The target, an HMA domain-containing protein from Actinomycetota: MADLVTTRFTTTGMHCGSCSMLIQMSLEDIEGVESVLADNATGLTEVVYDPDLTNPGAIVHEIVKVGYGAEVAD

The starting antibody Fv, numbered sequentially along each chain: VH: QVHLVQSGAEVKEPGSSVTVSCKASGGTSRFKRASWVRQAPGQGLEWMGGINRVFGTTTSAQRFQGRVTFTADESTTTVYMDLSSLRSDDTAVYYCARERRLLKDPEGDVTSDFLDSWGQGTLVTVSS VL: EIVMTQSPATLSLSSGERATLSCRASRSGSYGVAWYQQKPGQAPRLLIYDTYRLGTGFSARFAGSGSGTEFTLTISSLQSEDSAIYYCQQSDPGGIWTFGQGTKVEIK

The site combined an acidic stretch of the target (E28, D29, E31) with nonpolar residues such as M25, I30 and L53. Heavy R33, R100 and R101 formed salt bridges with the acidic stretch, while heavy V54, L102 and L103 covered nonpolar surface. All structures and outcomes here are model predictions, untested by experiment. Each trial was compared with the parent, the best design up to that point.

In the first trial, heavy F55P+R101E was predicted to diminish binding. No reliable pose emerged. In CDR-H2, F55 had only grazed target V66, but in CDR-H3, R101 had paired with target D29 and E62. A glutamate there would probably repel both, though the proline may also have distorted its loop.

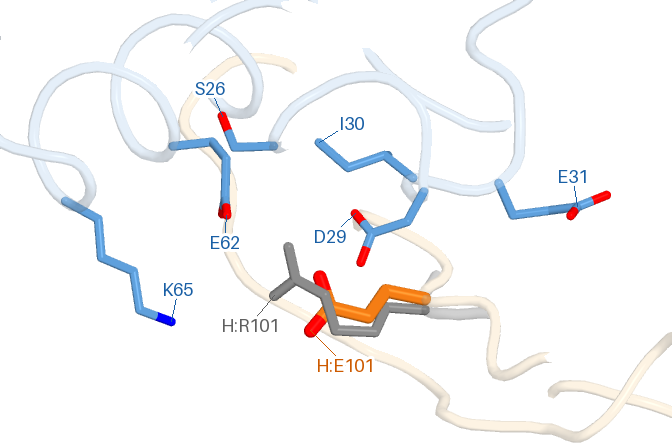
Heavy R101E laid onto the parent's pose near target D29, E62 and K65, with the old side chain gray, the new one orange and target residues blue. Here and below, any dashes link polar atoms that lie close in one sampled model; a bond that most other predictions lack is treated as absent in the text.

Heavy V54I was predicted to boost binding and became the parent. In CDR-H2, valine had rested against target M25 and S26, whereas isoleucine met M25 and D29. Its extra carbon plausibly filled the space beside this helix better.

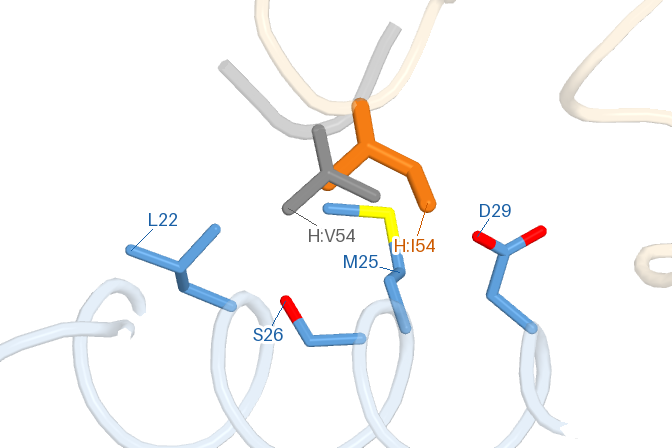
Heavy V54I with target M25, S26 and D29.

A predicted boost in binding followed heavy K32R+K104I, and both changes were kept. In CDR-H1, R32 preserved lysine's contact with target M25 and added a salt bridge to E28. In CDR-H3, K104 had lacked a stable partner, but I104 hydrogen-bonded through its backbone to target N55. Heavy P106 also settled against target G57. Either change could have driven the gain.

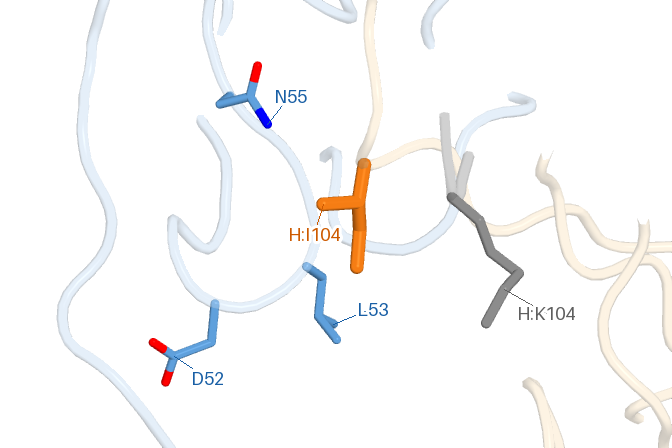
Heavy K104I with target D52, L53 and N55.

Heavy P106L diminished predicted binding. Proline had nestled against target G57, which leucine only brushed, and heavy L103 lost contact with target A58. The rigid proline ring may have helped hold CDR-H3 against this helix.

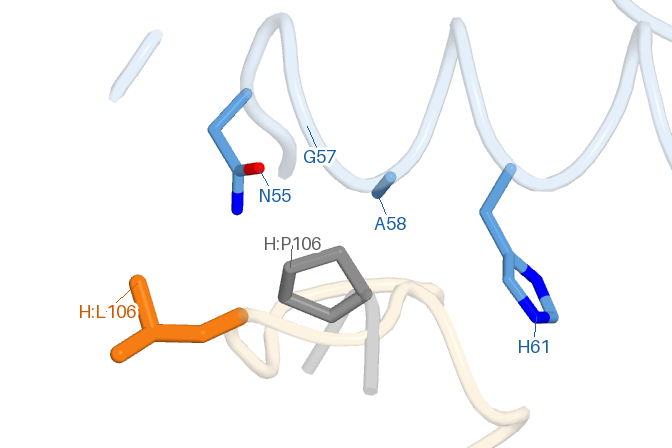
Heavy P106L with target N55, G57 and A58.

Binding was predicted to diminish sharply with heavy R30I+L103S. The model could not place this variant with confidence. In CDR-H1, R30 had hydrogen-bonded to the backbone of target E28, V33 and E34, which an isoleucine side chain cannot do. L103 had covered target I30 and A58, a poor setting for a small polar serine. Either loss might explain the result.

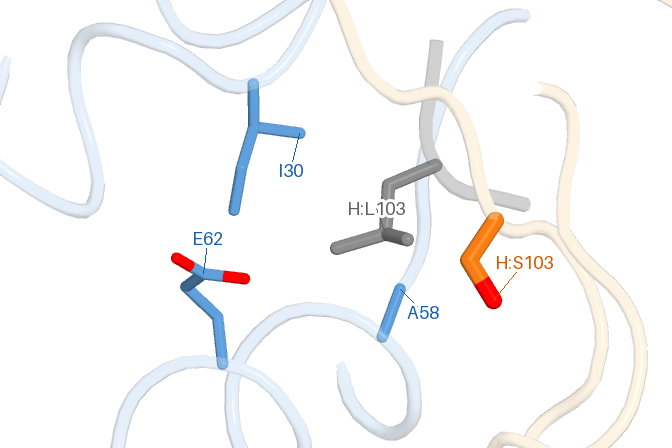
Heavy L103S with target I30, A58 and E62.

Heavy R30N+L102G was also predicted to diminish binding greatly, again leaving the pose uncertain. Asparagine can donate hydrogen bonds but lacks arginine's reach and charge. Glycine removed the CDR-H3 side chain that had lain against target E31 and L53. The two effects could not be separated.

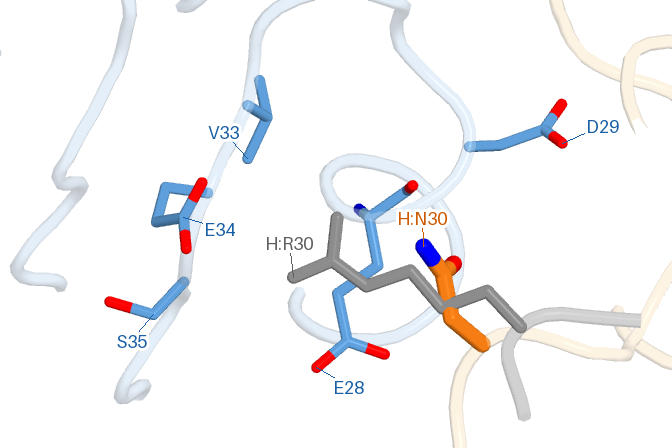
Heavy R30N with target E28, V33 and E34.

Next, heavy R32G was predicted to boost binding, and it was carried forward. Glycine gave up the salt bridge to target E28 and most of the contact with M25, but its neighbors compensated. Heavy R30 exchanged its bonds to target V33 and E34 for a salt bridge to E28, heavy I54 shifted from target D29 to V66, and heavy framework T76 reached target M25. Removing a long side chain apparently let the loops settle differently.

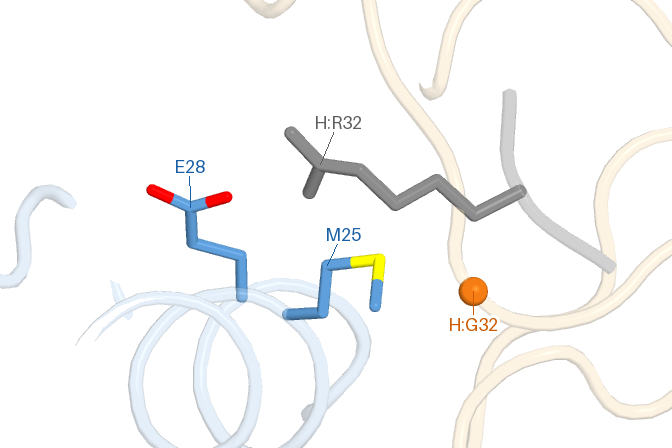
Heavy R32G with target M25 and E28.

With heavy F31M+R100L, predicted binding received a boost, making this the new parent. F31 had skimmed target M25, and M31 made no lasting contact. R100 had bonded to the backbone of target E28 and I30 and paired with E31, while leucine simply lay against D29 and E31. Heavy R101 lost its salt bridge to target D29, but heavy D116 no longer sat near the like charge of target E31. That relief may have offset the lost bonds, though neither change was tested alone.

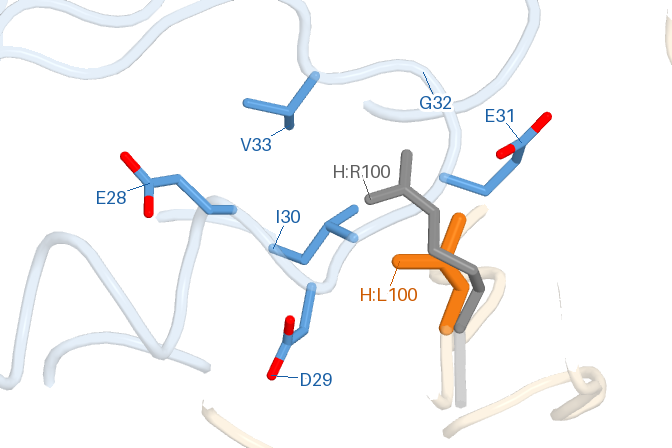
Heavy R100L with target D29, I30 and E31.

Heavy L103V+I104K was predicted to diminish binding substantially. Valine still touched target I30 and also met A58, but the backbone hydrogen bond to T54 vanished. Restoring lysine at heavy 104 likewise lost the bond to target N55. Since both bonds used the binder's main chain, the side chains probably mattered by positioning the loop.

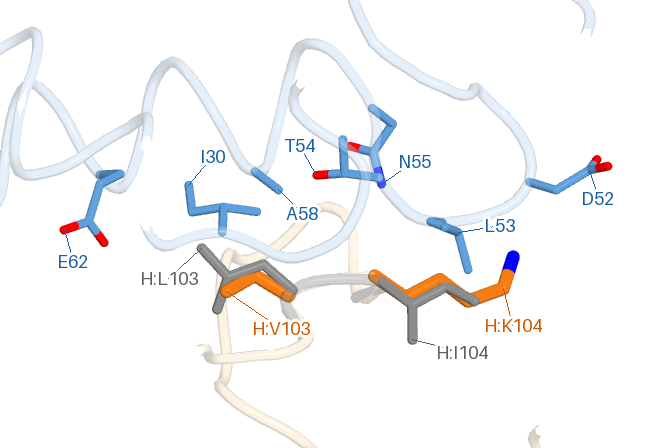
Heavy L103V+I104K with target I30, T54 and N55.

For heavy R33N+I54L, the model predicted greatly diminished binding. In CDR-H1, N33 kept the backbone hydrogen bond to target D29 but lost the salt bridge, and heavy R98 paired with D29 instead. L54 retained target M25 and S26 but lost V66. Both charge placement and side-chain shape may have contributed.

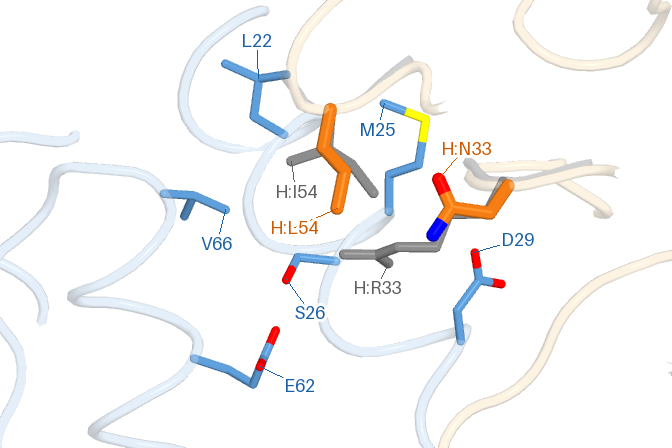
Heavy R33N+I54L with target M25, D29 and V66.

Heavy P106K plus light Y49N was predicted to diminish binding severely. The backbone bond from heavy 106 to target H61 disappeared, and lysine made only glancing contacts. Light framework Y49 had both pressed against target E31 and hydrogen-bonded to it, whereas the shorter asparagine hardly reached it. Both sites therefore lost contact at once.

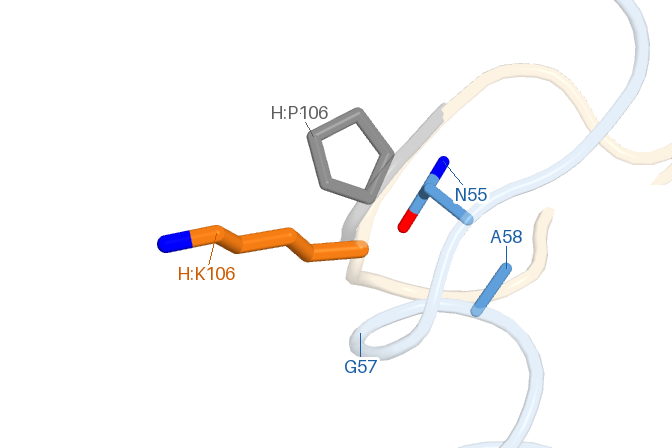
Heavy P106K with target N55, G57 and A58.

On its own, light Y49W was predicted to diminish binding steeply. Tryptophan touched target E31 and L53 but made no hydrogen bond to E31, and heavy L100 and L102 both lost contact with that glutamate. Tyrosine's hydroxyl and smaller ring seemed better suited to this crowded spot.

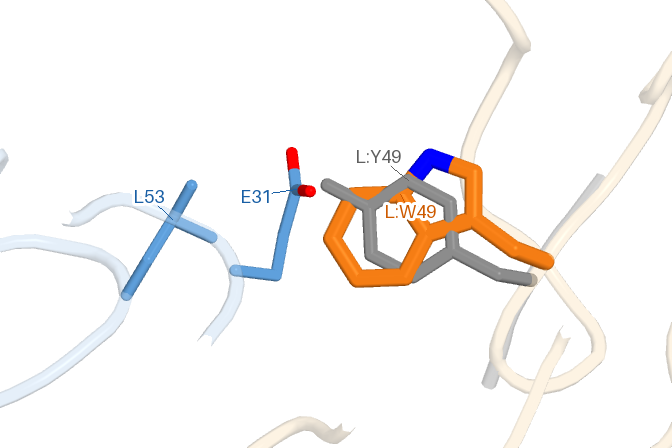
Light Y49W with target E31 and L53.

Predicted binding diminished markedly with heavy E99D plus light Y49G. Heavy 99, in CDR-H3, only grazed target D29 with either acid. Glycine abandoned target E31, and heavy L102 left target L53. Light R53 gained a salt bridge to E31, evidently not enough to compensate. The missing tyrosine was the likelier cause, though it was not isolated.

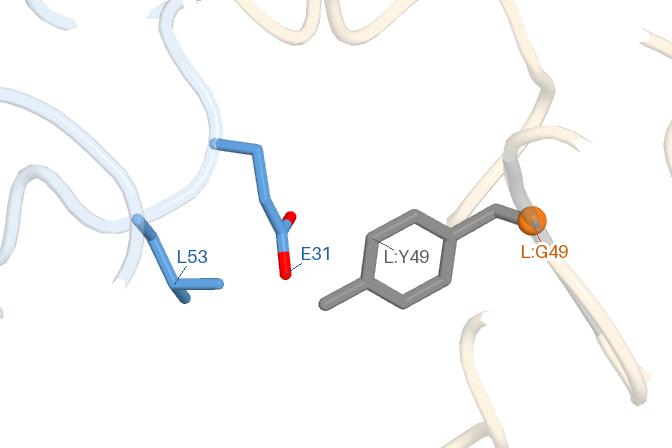
Light Y49G with target E31 and L53.

The single change heavy R33V was predicted to diminish binding. Valine lost both the salt bridge and the backbone hydrogen bond to target D29. Heavy R98 again paired with D29, suggesting that a positive charge supplied from elsewhere did not fully replace R33.

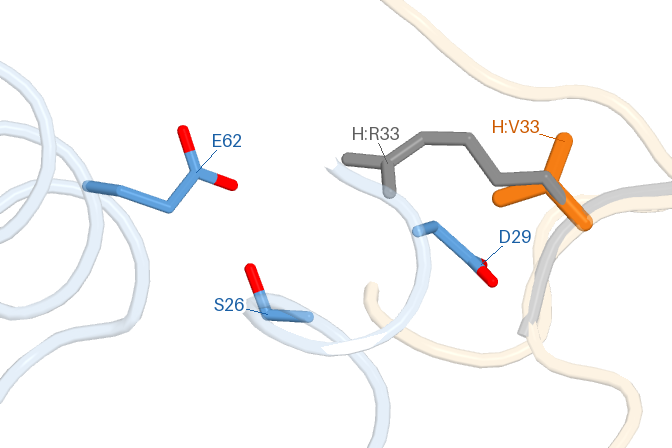
Heavy R33V with target S26, D29 and E62.

Heavy R33Y plus light Y49K brought a large predicted drop in binding. Y33 lost arginine's bonds to target D29. K49 formed a salt bridge with target E31 in place of tyrosine's hydrogen bond, while heavy L102 lost target L53. The new charge pair did not rescue the combination, and its own effect remained unknown.

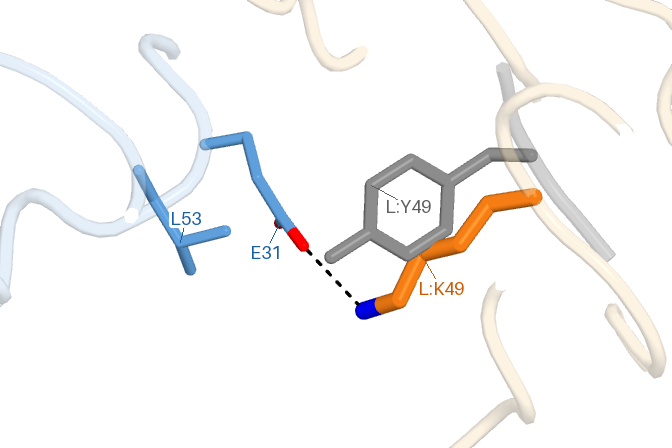
Light Y49K with target E31 and L53.

The best design came from the eighth trial and carried heavy F31M+K32G+V54I+R100L+K104I. It had a confidently modelled interface and was predicted to bind far better than the start.

Its sequence: VH: QVHLVQSGAEVKEPGSSVTVSCKASGGTSRMGRASWVRQAPGQGLEWMGGINRIFGTTTSAQRFQGRVTFTADESTTTVYMDLSSLRSDDTAVYYCARELRLLIDPEGDVTSDFLDSWGQGTLVTVSS VL: EIVMTQSPATLSLSSGERATLSCRASRSGSYGVAWYQQKPGQAPRLLIYDTYRLGTGFSARFAGSGSGTEFTLTISSLQSEDSAIYYCQQSDPGGIWTFGQGTKVEIK

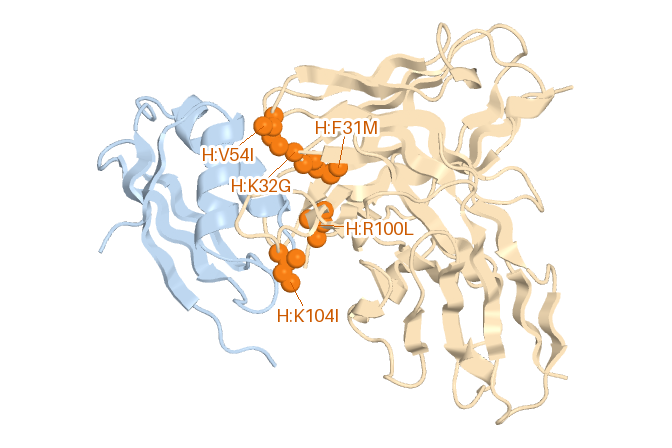
The final complex, with the target pale blue, the binder pale orange and side chains that differ from the start as orange spheres.

The predictions favored precisely placed arginines: heavy R33 at target D29 and, on evidence from paired changes only, heavy R30 at target E28 and heavy R101 at target E62. Target E31 was best served by light Y49, with heavy L100, L102 and F114 around it. Near target M25, the model preferred isoleucine at heavy 54 and glycine over arginine at heavy 32. Along CDR-H3, it favored keeping L103, I104 and P106, whose backbones bonded to target T54, N55 and H61.

The predictions argued against replacing light Y49, even with another aromatic, and against neutralizing heavy R33 or removing the proline at heavy 106. Less certainly, they disfavored an acid at heavy 101 and smaller residues at heavy 102 and 103. Although the site was acidic, extra positive charge was no guarantee of better predicted binding, and the best design had shed basic residues at heavy 32, 100 and 104.